The binder covered a patch of galactose isomerase made of neighbouring strands, one face of a helix and the adjoining loops. Leucine, proline and phenylalanine side chains offered nonpolar surface there, bordered by charged residues and by backbone groups available for hydrogen bonding.

Target sequence: MTIAIGSDMDAAILKVAVEELQKRGHEVLPFGRLLTAEAPWPKVGMEVAEAVVRGHADQGIVFCWTGTGVSMAANKVKGARAALCWDAPTAAGARQWNDANILAMSLRYTSEEMLKEILNAWFSNATSTEEEDQACIRYLKEMDA

The starting design was a 63-residue minibinder that met this patch with two helices: MTKKEERKLLMEIVELKKKAAKQGSEYAELIADFHVDAVKNPELIEEYAEAAKELLEEEEANQ

The predicted pose of the binder on its target:
């Protein structure tokens, strides 16, 4: 897949994230501090989300200090479903039940090992086909209409 | 153009930005802006990719 990835701050974990994506056979489309010298978190969230909803990336990954700002910004773009995840079960749930297309993470909280666990869960889980889950996802998608 | 072709051109702009930064080019940040603008304006992706290439070629020719 092509994964759009962005951060408003430079951090060592970003290199680990890119390497983990590439090891899984993904192409990386960089935004924010992975590409530019200045990268306010609202622009990072919006730019990654736009790449996803326009089809230039299959999914997005966004970082900021708490993860909350980039998550909020991404979710203002119609068609984006950003989920702030702090562990593997949460990342699995975001994929399964919310059809999340953007993974948001905290630079403050996420260790290298947590990142690997989160990415494994995120990429190992597909959206639920259960009608009850799909009905909720449709409600969410209709809010963007 | 197909989405595969658009993604390829966006990646070329990223590679041109990396090249510009490595060379100390004054155009490195402008090329990064071309990438962001190309995502927002997909009908212009080829134009942004060509502009980035031309900027570096002209700079190299004038060195």
């Amino acid at each position: 897949m092509t994964i759009a990835i962005g951060s408003d701050m430079d951090a060592a974990i970003l290199k680990v994230a890119v390497e983990e994506l590439q090891k899984r056979g993904h192409e990386v489309l960089p935004f924010g501090r992975l590409l530019t010298a200045e990268a306010p978190w609202p622009k990072v969230g919006m730019e990654v989300a736009e790449a996803v909803v326009r089809g230039h990336a299959d999914q997005g990954i966004v970082f900021c200090w708490t993860g909350t700002g980039v998550s909020m910004a991404a979710n203002k773009v119609k068609g984006a479903r950003a989920a702030l995840c702090w562990d593997a079960p949460t990342a699995a749930g975001a994929r399964q039940w919310n059809d999340a297309n953007i993974l948001a993470m905290s630079l403050r909280y996420t260790s290298e090992e947590m990142l690997k666990e989160i990415l494994n869960a995120w990429f190992s889980n597909a959206t639920s086909t259960e009608e009850e889950d799909q009905a909720c996802i449709r409600y969410l998608k209709e809010m963007d209409a | 153009m197909t989405k595969k072709e658009e993604r390829k051109l966006l990646m070329e702009i990223v590679e041109l930005k990396k090249k510009a930064a490595k060379q100390g080019s004054e155009y490195a940040e402008l090329i990064a802006d071309f990438h962001v603008d190309a995502v927002k304006n997909p009908e212009l992706i080829e134009e942004y990719a060509e502009a980035a290439k031309e900027l570096l070629e002209e700079e190299e020719a004038n060195q």

All structures and outcomes here were computed predictions, and none was measured in an experiment. Each mutant was compared with the parent sequence, meaning the best design up to that point.

Versus the starting sequence, K3I was predicted to bind better. In the binder's first helix, K3 had hydrogen bonded to the backbone of target R54, whereas isoleucine rested against target G55. A compact nonpolar side chain apparently suited this glycine-bearing loop, and K3I was carried forward.

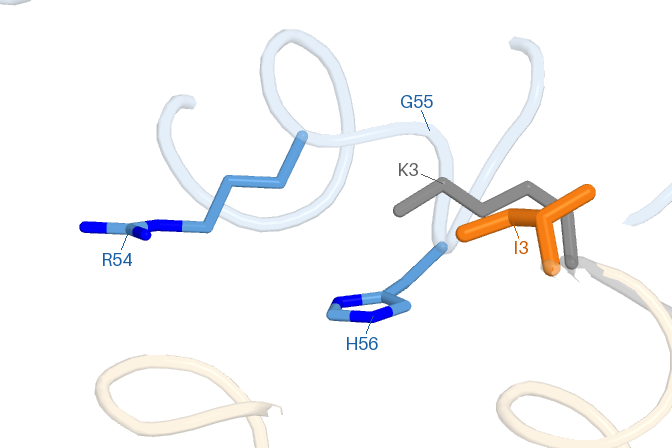
K3I near target R54, G55 and H56, with the old side chain gray, the new one orange and target residues blue. Dashes in these pictures mark polar contacts in a single prediction; a bond that most other predictions lack is treated as absent in the text.

Once M11Q and H35L were in the sequence, predicted affinity was far lower. Binder M11 had lain against target V28 and L29. Binder H35, in the second helix, had touched target L29, F31 and L35 and hydrogen bonded to the backbone of P30. The mutant could not be placed reliably, so its new contacts were unknown.

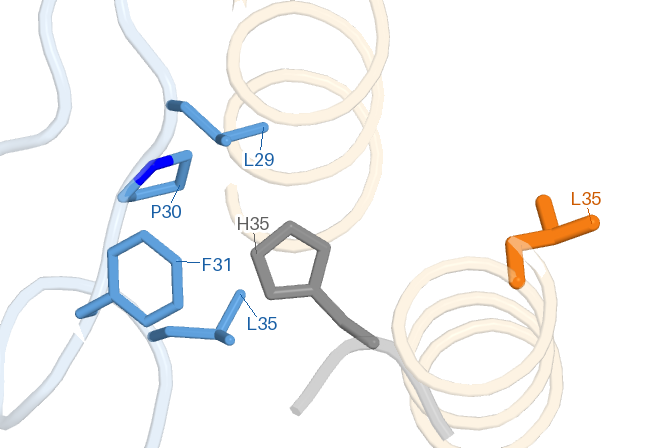
H35L, overlaid on the earlier pose, near target L29, P30, F31 and L35.

Against the target, the form with H35L alone was predicted to perform far worse than the parent sequence, again without a dependable placement. This change was therefore enough to do the damage in this background. Leucine could supply neither histidine's ring nor its hydrogen bond, and the parent may have depended on either.

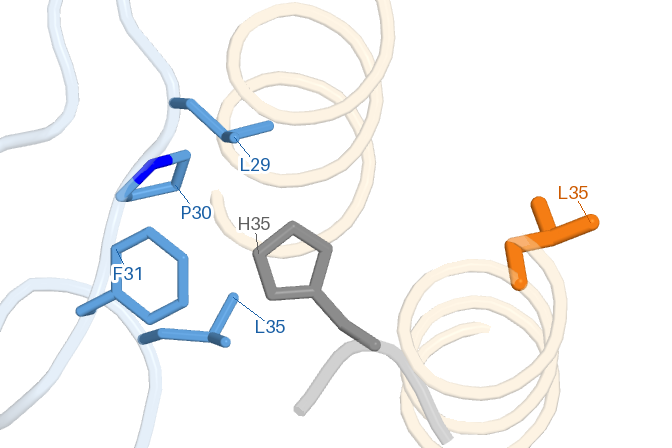
H35L alone, overlaid on the earlier pose, near target L29, P30, F31 and L35.

Compared with the parent sequence, R7M with V39M was predicted to bind far worse. Binder R7 had formed a salt bridge with target D58, hydrogen bonded to T2 and the G55 backbone, and leaned on H56 and A57. Binder V39 had touched target F31 and A51. No trustworthy arrangement emerged. Losing arginine's polar network was a plausible cause, although the longer side chain at position 39 could have contributed.

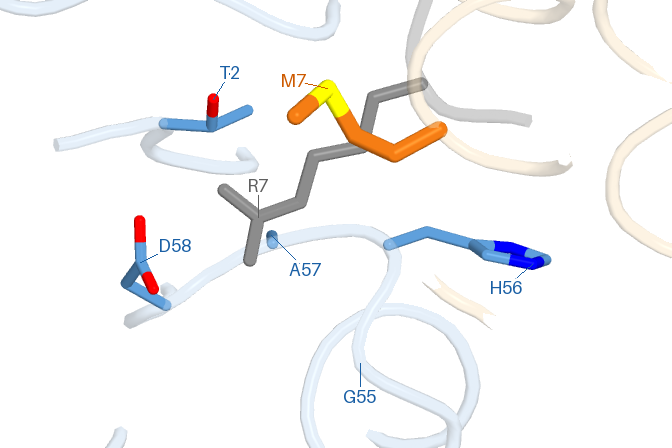
R7M near target T2, G55, H56, A57 and D58.

With R7K and K17Y in place, expected affinity was lower. Lysine kept the positive charge at binder position 7 but only grazed target T2, H56 and D58, suggesting that arginine's reach and branched hydrogen-bonding group mattered. Further along the first helix, Y17 still touched target L35 but lacked the hydrogen bond that K17 had made to its backbone. Either change could have been responsible.

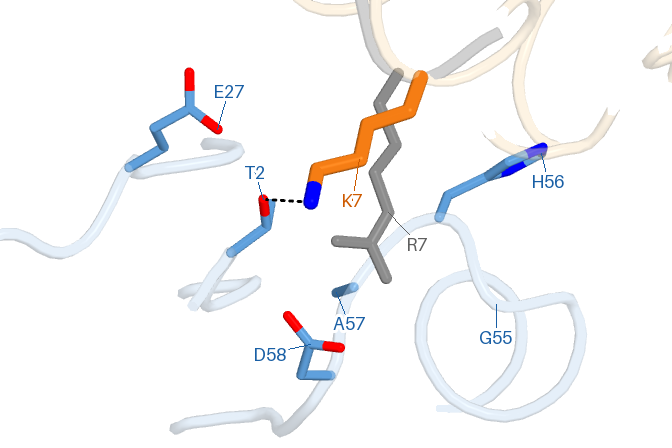
R7K near target T2, H56 and D58.

The E6M and R7L form performed far worse than the parent sequence in the prediction, and its position on the target was uncertain. Binder E6 had hydrogen bonded to target H56, beside the contacts of binder R7. Nonpolar side chains could reproduce neither that bond nor the salt bridge to target D58, which probably left this end of the helix poorly anchored.

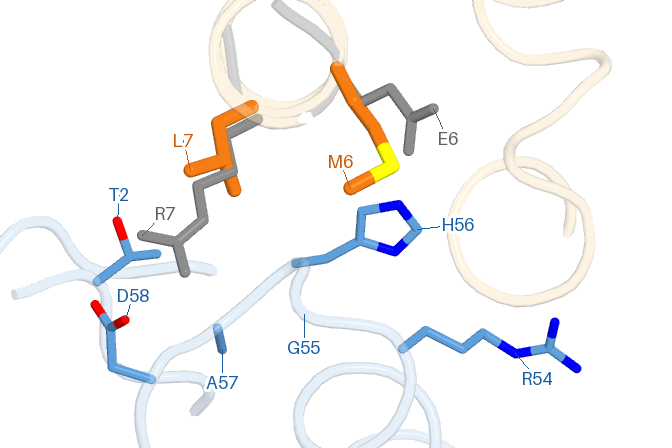
R7L and E6M, overlaid on the earlier pose, near target T2, H56 and D58.

Versus the parent sequence, E6Y with V14S was predicted to bind far worse. The changes removed the glutamate that bonded to target H56 and put a small polar serine where valine had covered target P30. Without a reliable model of the complex, the two losses could not be weighed against each other.

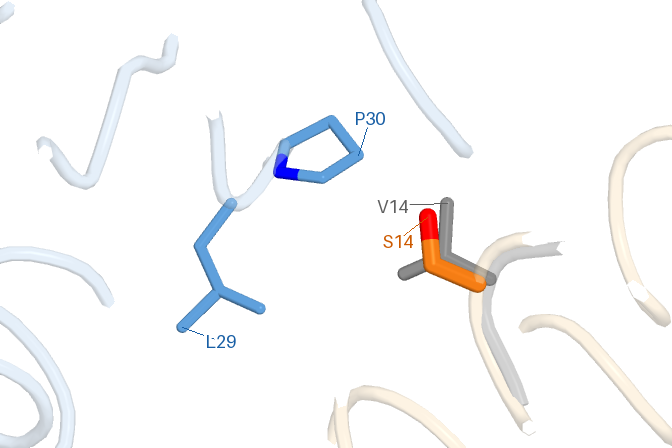
V14S, overlaid on the earlier pose, near target L29 and P30.

Once K17L was in the sequence, computed affinity was lower. Leucine kept contact with target L35 but could not hydrogen bond to its backbone. Other contacts shifted too: binder L10 and M11 left target L29, and binder E29 lost its bond to the target A37 backbone, despite gains at target E27 and R54. Lysine's amino group thus seemed to help hold the binder against this loop.

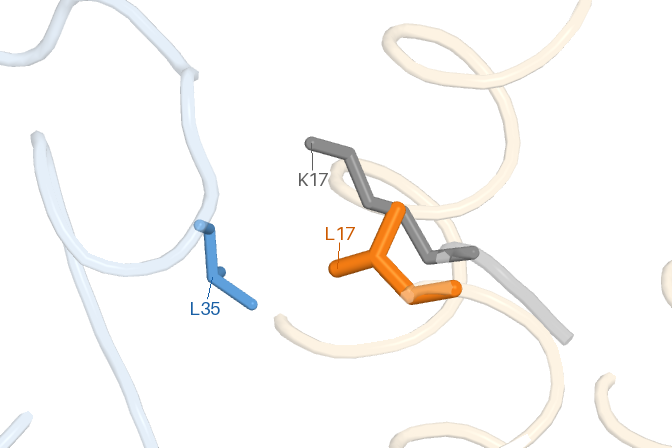
K17L beside target L35.

Against the target, the E6W and K17R form was predicted to perform far worse than the parent sequence. The changes replaced the binder's hydrogen-bond partners for target H56 and the L35 backbone, and no credible pose resulted. Arginine could in principle still donate a bond, but its effect could not be separated from that of the bulky tryptophan.

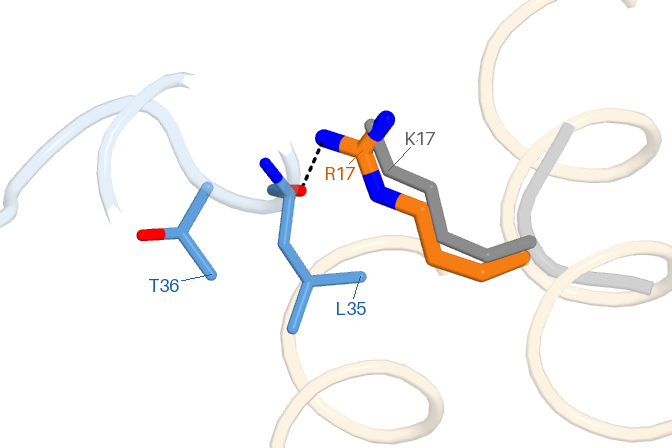
K17R near target L35 and T36.

Relative to the parent sequence, I3F with E29K was predicted to bind far worse. Binder I3 had sat against target G55, while binder E29, in the second helix, had touched target A37 and hydrogen bonded to its backbone. The mutant had no well-defined placement. The larger ring may have fitted poorly, or lysine may have failed to replace glutamate as a hydrogen-bond acceptor.

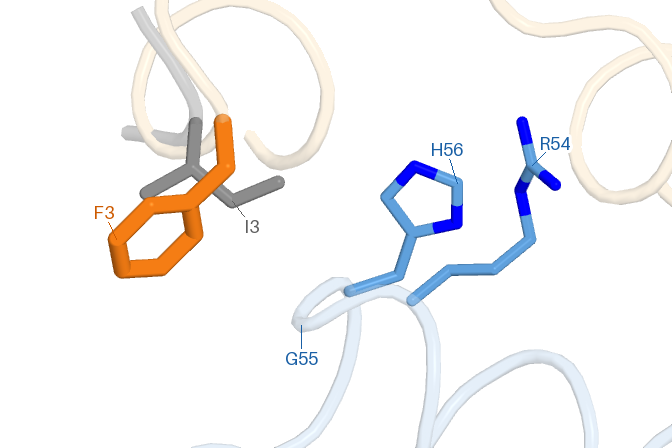
I3F near target R54, G55 and H56.

With A32R and H35F in the sequence, predicted affinity was higher. In the second helix, R32 kept alanine's contact with target L35, reached T36 and formed a salt bridge with E47. Binder F35 lay against target L29, F31 and L35 as histidine had, without the bond to P30, so that bond was dispensable here. The new charge pair, the nonpolar ring on a nonpolar patch, or both could have helped. Both changes were carried forward.

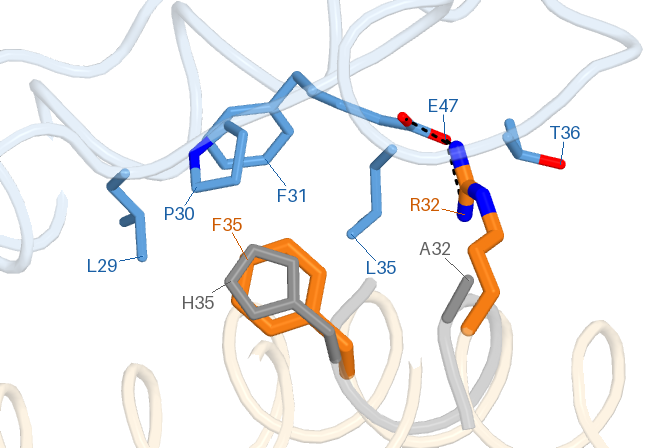
H35F and A32R near target L29, F31, L35, T36 and E47.

The M11Q and F35L form was predicted to perform better than this parent sequence, and it became the new parent. Binder Q11 traded methionine's nonpolar contacts for a hydrogen bond to the backbone of target V28, a natural pairing of an amide with a strand. Binder L35 only brushed the patch that phenylalanine had covered. The same Q11 and L35 had fared very poorly earlier, in a sequence differing only by alanine in place of R32, so their value depended on their neighbours.

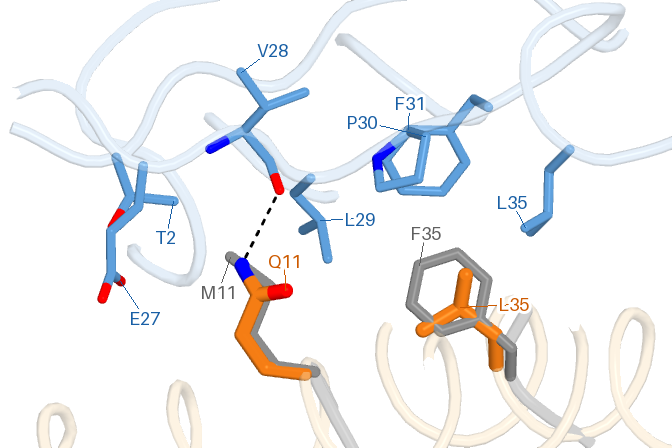
F35L and M11Q near target V28, L29, P30, F31 and L35.

Versus the parent sequence, V36P was predicted to bind far worse. Binder V36 had touched target E47, whereas proline touched target L35, and binder E29 and R32 both lost contacts with target T36. Proline lacks a backbone amide hydrogen and tends to bend helices, so it may have moved this stretch into a less favorable position.

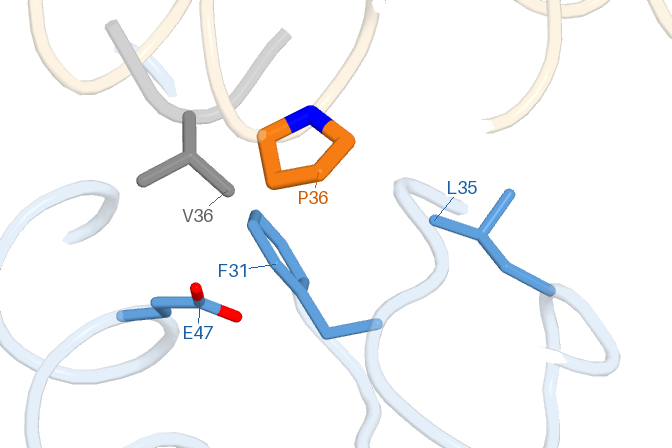
V36P near target F31, L35 and E47.

Once E6Y and K17Y were introduced, expected affinity was far lower, and the complex could not be modelled with confidence. Large rings had replaced the charged side chains that bonded to target H56 and the L35 backbone. Every mutant that altered binder E6 fared very poorly, but each carried another change, so the importance of E6 remained an inference.

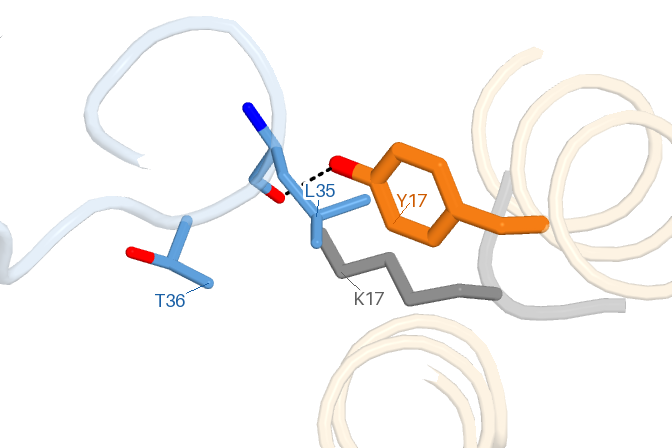
K17Y near target L35 and T36.

Against the target, the F34W form was predicted to perform worse than the parent sequence. Neither ring at this second-helix position made lasting contact with the target. Contacts around target T36 were rearranged, with binder K17 gaining a hydrogen bond there and binder E29 losing one, but these shifts did not clearly explain the result.

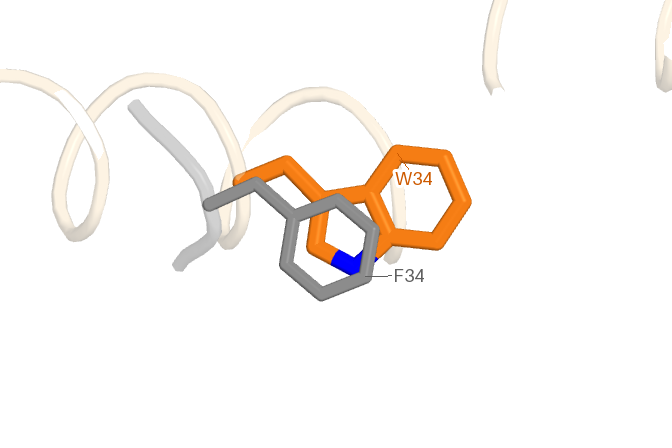
F34W, with no target residue close enough to be drawn.

Compared with the parent sequence, R32A with V36P was predicted to bind better, and both changes were kept. Binder A32 gave up the salt bridge to target E47 while still touching target L35. Binder P36 now rested on target E47, and binder E29 regained its bond to the target A37 backbone. Only position 32 distinguished this mutant from V36P alone, so proline was favorable beside alanine and harmful beside arginine. Perhaps R32 and P36 were incompatible ways of seating the helix near target E47.

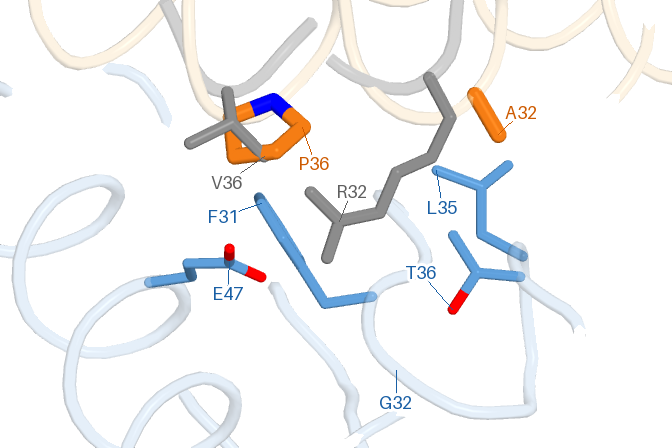
R32A and V36P near target F31, L35, T36 and E47.

With E29R and L35F in the sequence, computed affinity was far lower. Binder E29 had touched target T36 and A37 and bonded to the A37 backbone, whereas arginine found no stable partner. Binder F35 covered the same target residues as leucine had in this parent, namely L29, F31 and L35. The contacts pointed to position 29 as the likelier cause, although it was not changed alone.

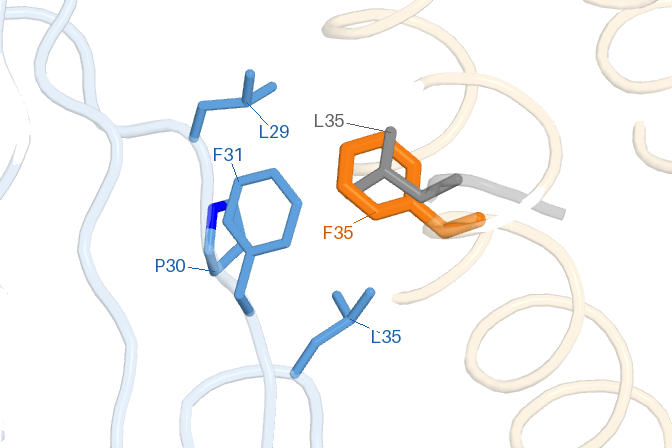
Binder L35F near target L29, P30, F31 and L35.

The R7N form was predicted to perform far worse than the parent sequence. The shorter, neutral asparagine touched target H56 but lost the salt bridge to D58 and the hydrogen bonds to T2 and the G55 and H56 backbones. Binder I3, V39 and K40 also lost contacts. As a single change, this was the clearest evidence that R7 anchored the interface.

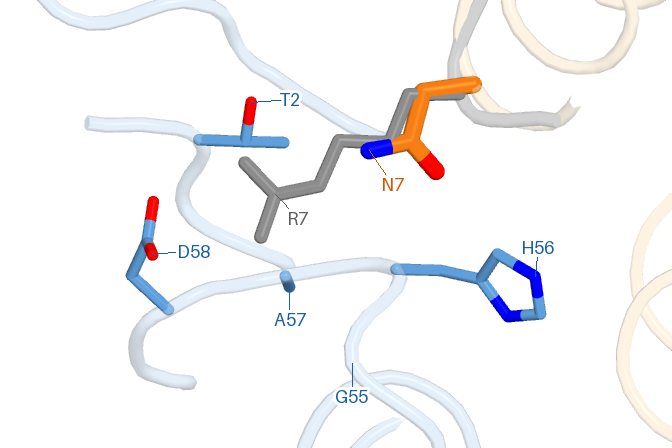
R7N near target T2, G55, H56, A57 and D58.

Versus the parent sequence, Q11Y with V39H was predicted to bind far worse. Binder Y11 scarcely reached the strand where glutamine had bonded to target V28. Binder H39 left valine's place on target E50 and A51 for F31 and H56, hydrogen bonding to the latter. Meanwhile, binder K17 and E29 lost their bonds to the target backbone, suggesting that one or both larger side chains had displaced the binder.

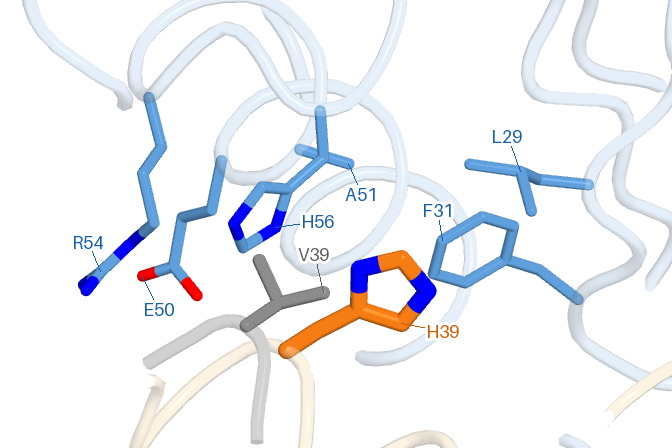
V39H near target F31, E50, A51, R54 and H56.

The best design overall carried K3I, M11Q, H35L and V36P, with position 32 back at alanine. It was predicted to bind far better than the starting design, and its interface was modelled with confidence.

Final sequence: MTIKEERKLLQEIVELKKKAAKQGSEYAELIADFLPDAVKNPELIEEYAEAAKELLEEEEANQ

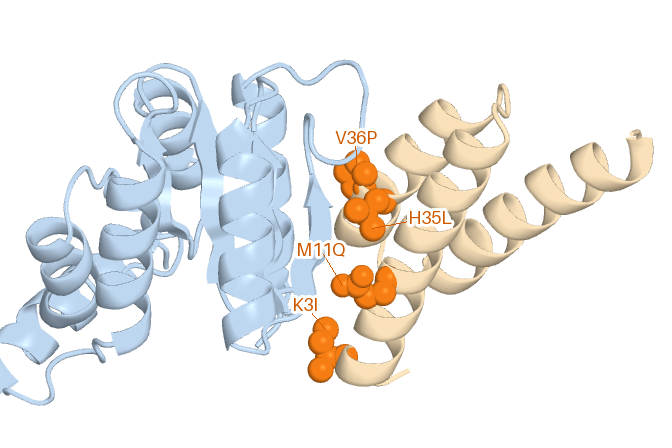
The whole final complex, with the target pale blue, the binder pale orange and side chains that differ from the start as orange spheres.

Taken together, the predictions favored a nonpolar centre held in place by specific polar contacts. On the binder's first helix, the best-supported requirement was arginine at position 7, reaching target T2, D58 and the nearby loop backbone. Lysine was preferred at 17 for the target L35 backbone, and isoleucine at 3 for target G55. With less direct evidence, the predictions also favored E6 beside target H56 and Q11 bonded to the target V28 backbone, while nonpolar L10 and V14 covered target L29 and P30.

On the second helix, they favored glutamate at 29 for the target A37 backbone, a nonpolar side chain at 35 over target L29, F31 and L35, and compact valine at 39 against target E50 and A51. Leucine at 35 succeeded only alongside Q11 and either R32 or P36, with A32 and P36 the best pairing. The predictions argued against combining R32 with P36, replacing R7 or K17, and enlarging F34 to tryptophan. More tentatively, since these changes came only in pairs, they also disfavored a positive charge at 29 and bulkier side chains at 3, 6, 11 or 39.